Reading a minibinder interface on an Acaryochloris anti-sigma factor antagonist

The surface this binder covers is mostly helical, a stretch of small and hydrophobic residues accompanied by lysines and arginines. It belongs to an anti-sigma factor antagonist from Acaryochloris.

Target sequence: MSYVVFQPADLIDGISTSELRTEVNDALADGVKTILIDLKDVTFMNSSAIGALVATLKSVRGEGGTLSLCSLSDQVRLIFELTKMDRIFDIYGDCREFMQKNSISAS

Starting minibinder, 67 residues: PHYFKLEFLRHFADNPDFDPRFKRYVRRLMKRARAALEAVPEEEDERVQSEFFDEFADYIIDNLLAQ

All structures and binding effects here come from computation rather than measurement. Each round makes mutations in the template, meaning the best binder so far.

Q: What happens with p.Phe53Val, in the binder's third helix?

A: Predicted binding is much weaker. Valine still touches target Thr83 and Lys84, as phenylalanine does, but binder Ser50 loses its hydrogen bond to that lysine, while binder Phe4 gains contact with the threonine. The short, branched side chain probably fills this space less well than a ring.

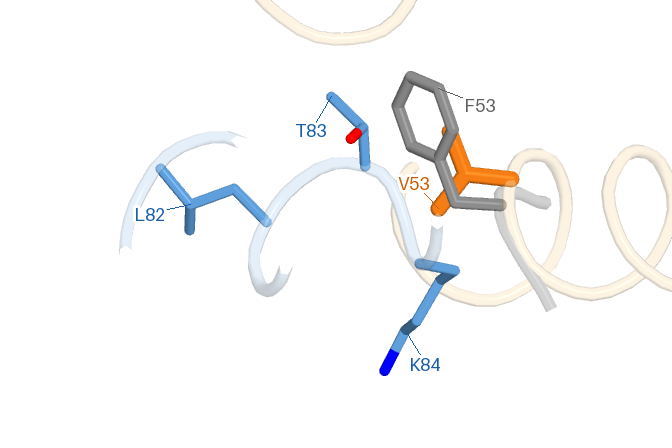
Binder p.Phe53Val beside target Leu82, Thr83 and Lys84, with the old side chain gray, the new one orange and target residues blue. Here and below, any dashes link polar atoms that lie close in one sampled model; the text counts only contacts that most of the models share.

Q: How does p.Glu7Lys + p.Asp58Phe fare?

A: Computed binding goes down sharply. Binder position 7, in the first helix, has no steady target contact either way. In the third helix, Asp58 forms a salt bridge with target Arg87, which uncharged phenylalanine cannot replace. Binder Asp54 and Ala57 also lose some contacts with target Lys84 and Arg87. Disruption of this charged patch is the likelier cause, although neither mutation is tested alone.

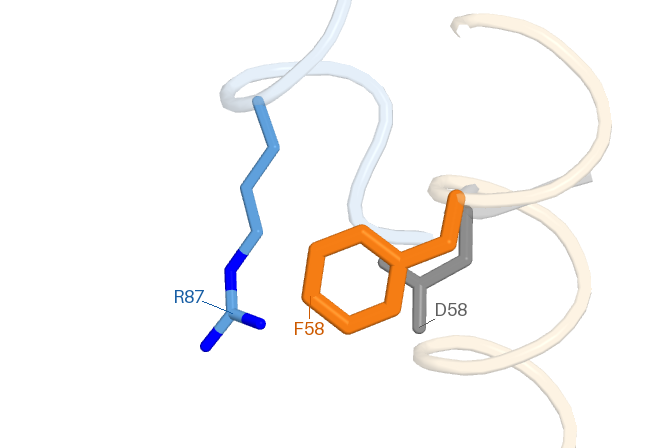
Binder p.Asp58Phe with target Arg87.

Q: What does p.Phe4Ile do in the first helix?

A: It is predicted to be tolerated, with no clear change, so the template keeps Phe4. The ring rests against target Ile79, whereas isoleucine finds no lasting partner, suggesting that this contact contributes little.

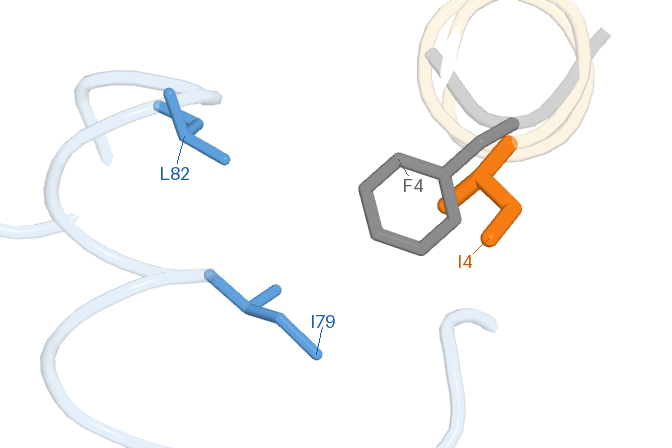
Binder p.Phe4Ile near target Ile79 and Leu82.

Q: Further along that helix, what follows from p.His11Ala?

A: Predicted binding is stronger, and this variant becomes the template. Histidine lies against target Ser47 and Ser48, while alanine touches only Ser47. A methyl group may fit this close approach between helices more comfortably than a polar ring, even though it touches less of the target.

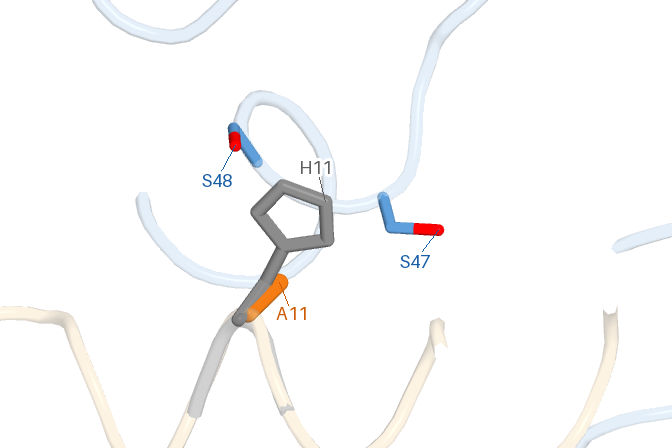
Binder p.His11Ala facing target Ser47 and Ser48.

Q: With Ala11 in place, what is the effect of p.Phe12Leu next door?

A: Computed binding goes down. Phenylalanine covers target Gly51 and Val54, but leucine reaches only the glycine. Nearby contacts shift too, with binder Phe4 replacing Phe8 against target Ser47. Glycine leaves a hollow on a helix surface, which a broad ring plausibly fills better.

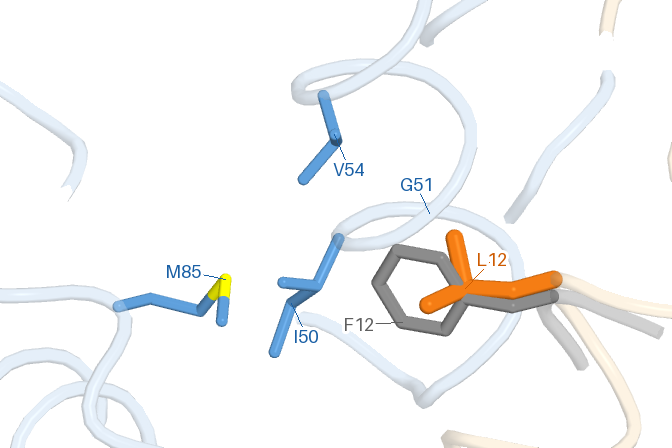
Binder p.Phe12Leu among target Ile50, Gly51, Val54 and Met85.

Q: How does the template respond to p.Phe8Tyr + p.Asp58Glu?

A: The pair is predicted to be very damaging. Binder Phe8, in the first helix, nestles among target Ser47, Ile50, Thr83 and Met85, and tyrosine trades the Met85 contact for target Ile79. Binder Glu58 retains the salt bridge to target Arg87. A hydroxyl in a largely hydrophobic pocket may be costly, but the longer acid could also contribute.

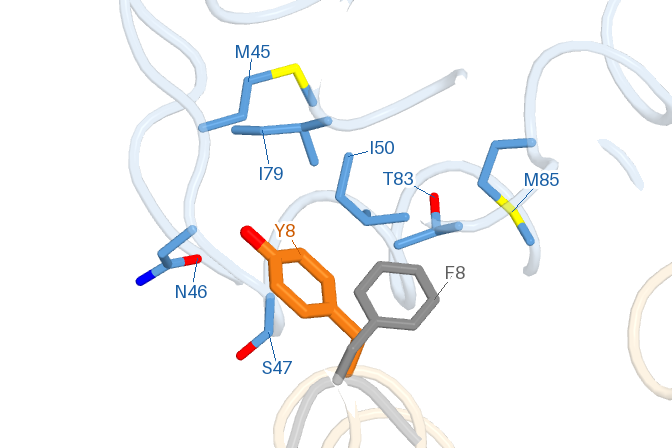
Binder p.Phe8Tyr with target residues including Ser47, Ile50, Ile79, Thr83 and Met85.

Q: What comes of p.Ala11Ile?

A: Predicted binding is weaker, so alanine stays. Both side chains touch target Ser47, and the contacts alone do not explain the difference. Taken with the histidine result, it suggests that there is little room here.

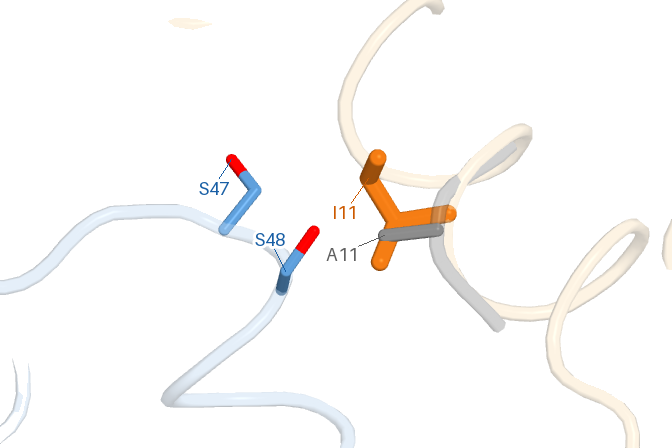
Binder p.Ala11Ile beside target Ser47 and Ser48.

Q: What about p.Phe8Tyr + p.Phe18Leu?

A: Computed binding goes down steeply. Binder Tyr8 again loses target Met85, this time adding target Asn46 and Ile79. In the loop after the binder's first helix, Phe18 covers target Val54 and Ala55, while leucine keeps only Ala55. A new hydrogen bond from binder Asn15 to the backbone of target Gly51 does not compensate. Tyrosine is common to two large losses, which casts suspicion on it without isolating its effect.

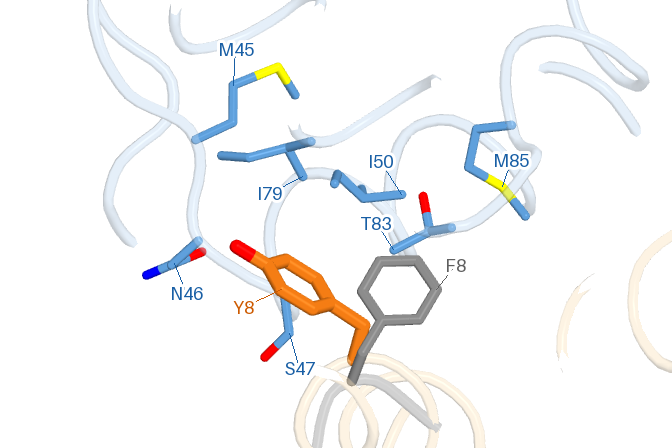
Binder p.Phe8Tyr with target residues including Asn46, Ser47, Ile50, Ile79, Thr83 and Met85.

Q: How does p.Asp54Glu play out in the third helix?

A: Predicted binding is about the same, and the template stands. Either acid forms salt bridges with target Lys84 and Arg87 and keeps a backbone hydrogen bond to the arginine, although binder Ser50 loses its bond to the lysine. These long, flexible partners can probably accommodate the extra methylene.

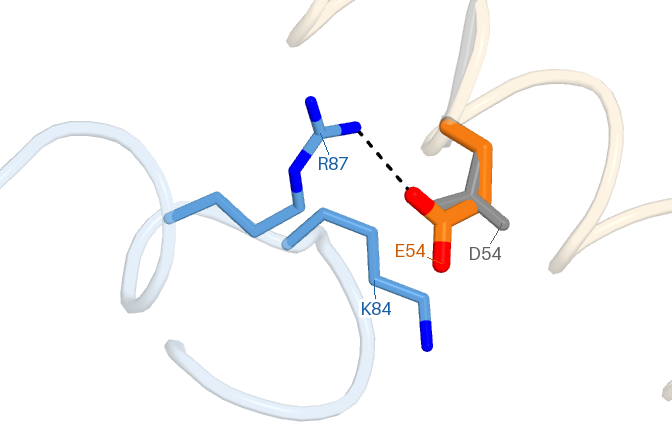
Binder p.Asp54Glu with target Lys84 and Arg87.

Q: And the same exchange in the first helix, p.Asp14Glu?

A: Computed binding holds level, and the mutation is not kept. Neither acid makes steady contact with the target and the charge is unchanged, which fits a neutral result.

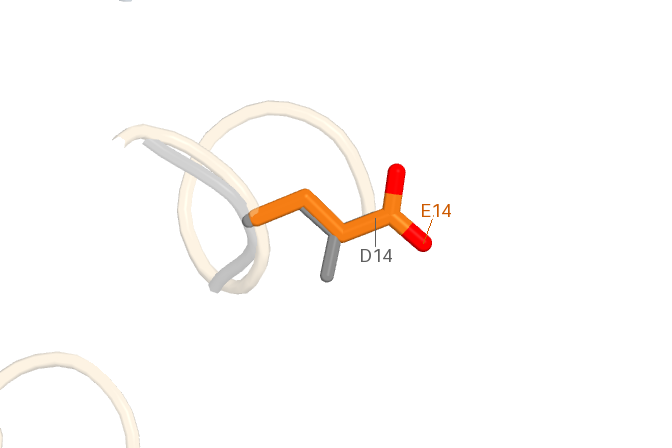
Binder p.Asp14Glu, with no target residue close enough to draw.

Q: Where does p.Ala11Arg + p.Leu64Met lead?

A: Predicted binding is far weaker. Arginine still touches target Ser47, and methionine, late in the binder's third helix, lies against target Lys58 as leucine does. The unchanged partners offer no explanation. Crowding by arginine would fit the other results at binder position 11, but methionine may share responsibility.

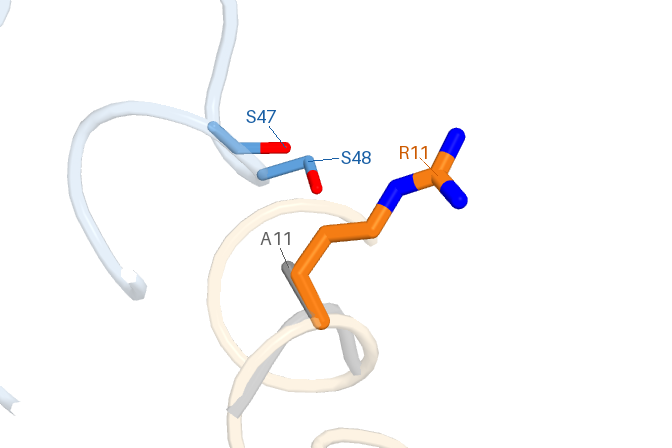
Binder p.Ala11Arg next to target Ser47 and Ser48.

Q: What is the result of p.Phe53Tyr?

A: The mutation is predicted to be tolerated, without an advantage that would change the template. Tyrosine keeps the contacts with target Thr83 and Lys84. Elsewhere, binder Leu65 gains a backbone hydrogen bond to target Arg61, and binder Asp17 loses its packing against target Arg21. Set beside valine, this suggests that position 53 needs a large ring and can accept a hydroxyl.

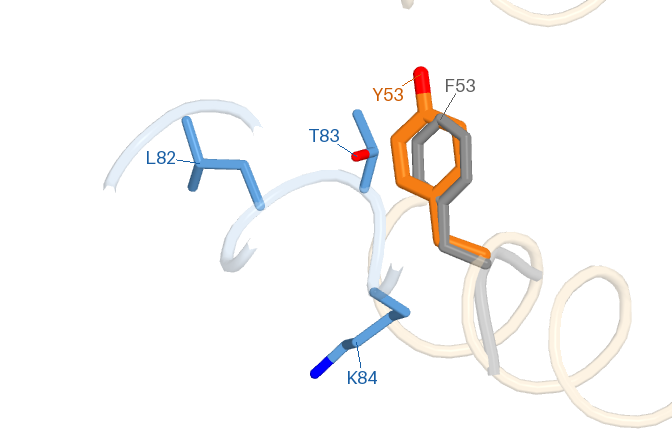
Binder p.Phe53Tyr alongside target Leu82, Thr83 and Lys84.

Q: Near the binder's amino terminus, what does p.Pro1Ser + p.Lys5Ile do?

A: Computed binding goes up, and both mutations enter the template. Position 1 has no steady target contact before or after, and isoleucine gives up the contact that Lys5 makes from the first helix to target Leu82. Binder Phe53 now meets Leu82 instead of target Lys84, binder Phe4 gains target Thr83, and binder Phe56 leaves target Met85. The benefit may come indirectly from these rings settling differently, and neither mutation can take sole credit.

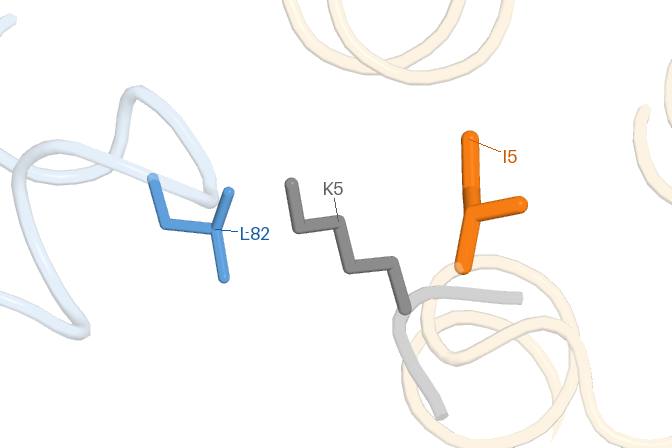
Binder p.Lys5Ile near target Leu82.

Q: On this template, how does p.Asp58Tyr + p.Leu65Tyr perform?

A: It is predicted to be damaging. Binder Tyr58 only grazes target Arg87, so the salt bridge disappears, and binder Asp54 and Ala57 again lose contacts. In the binder's tail, position 65 keeps target Leu57 but exchanges target Lys58 for Arg61. The resemblance to p.Asp58Phe points toward the missing acid, though both cases involve a second mutation.

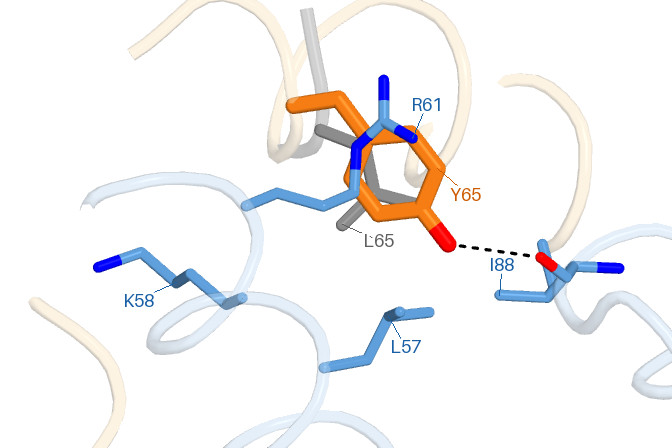
Binder p.Leu65Tyr among target Leu57, Lys58, Arg61 and Ile88.

Q: What happens with p.Tyr3Phe + p.Ala66Pro, in loops at opposite ends of the binder?

A: Predicted binding is essentially unchanged, and neither is carried forward. Position 3 has no steady partner with either ring. Proline reaches target Lys58 and Arg61, where alanine makes no lasting contact, so extra contact at the edge need not help.

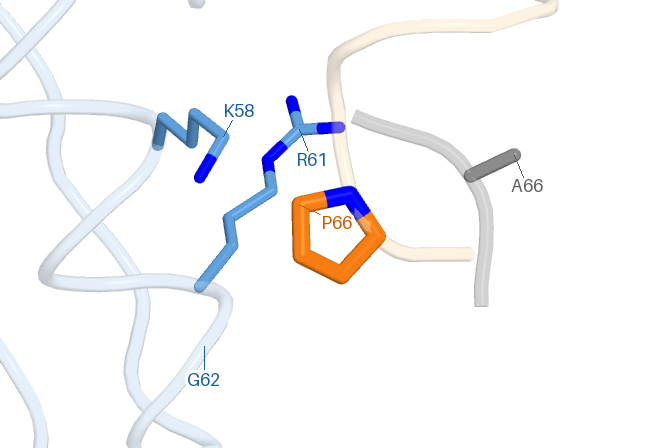
Binder p.Ala66Pro beside target Lys58, Arg61 and Gly62.

Q: What is the effect of p.Asp17Arg + p.Leu64Lys?

A: Computed binding goes down heavily. In the template, the binder's loop residue Asp17 forms a salt bridge with target Arg21, and binder Leu64 leans on target Lys58. The variant cannot be placed reliably on the target, so its contacts are unknown. Each mutation would bring a positive charge toward another, making repulsion a reasonable inference.

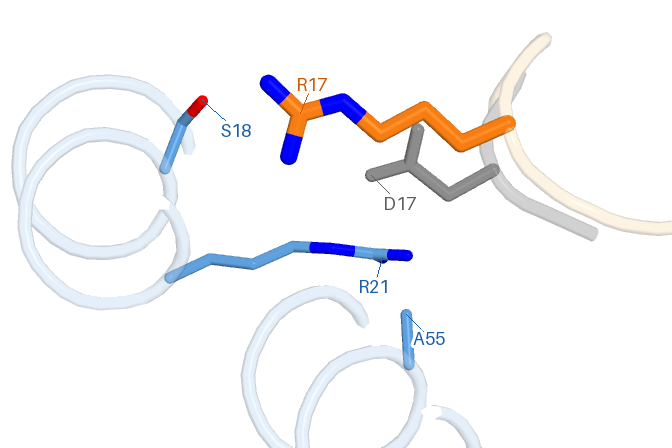
Binder p.Asp17Arg, overlaid on the template's pose, with target Ser18, Arg21 and Ala55.

The best design of the series carries p.Pro1Ser + p.Lys5Ile + p.His11Ala. Its predicted binding is much stronger than that of the starting design, and its interface is modelled with confidence.

Final sequence: SHYFILEFLRAFADNPDFDPRFKRYVRRLMKRARAALEAVPEEEDERVQSEFFDEFADYIIDNLLAQ

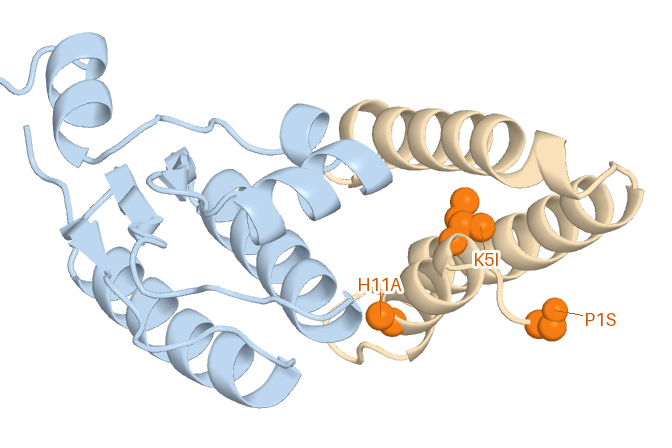
The whole final complex, with the target pale blue, the binder pale orange and side chains that differ from the start as orange spheres.

For this target, the predictions favor aromatic packing flanked by acids. Binder Phe8 occupies the pocket by target Ile50 and Met85, binder Phe12 and Phe18 cover target Gly51 and Val54, and phenylalanine or tyrosine at binder position 53 meets target Thr83. Single mutations support the rings at 12 and 53, while the evidence for 8 and 18 comes from pairs. Binder position 11 does best with a small side chain, and Ser1 with Ile5 is favored as a pair. Binder Ile60, Ile61, Leu64 and Leu65 extend the modelled hydrophobic contact.

The predictions also favor acids at binder positions 17, 54 and 58, facing target Arg21, Lys84 and Arg87, with either acid serving at 54. They argue against bulk at binder position 11 and smaller aliphatic residues at 12 or 53. Less certainly, they disfavor tyrosine at 8, aromatic rings at 58, and positive charges at 17 and 64.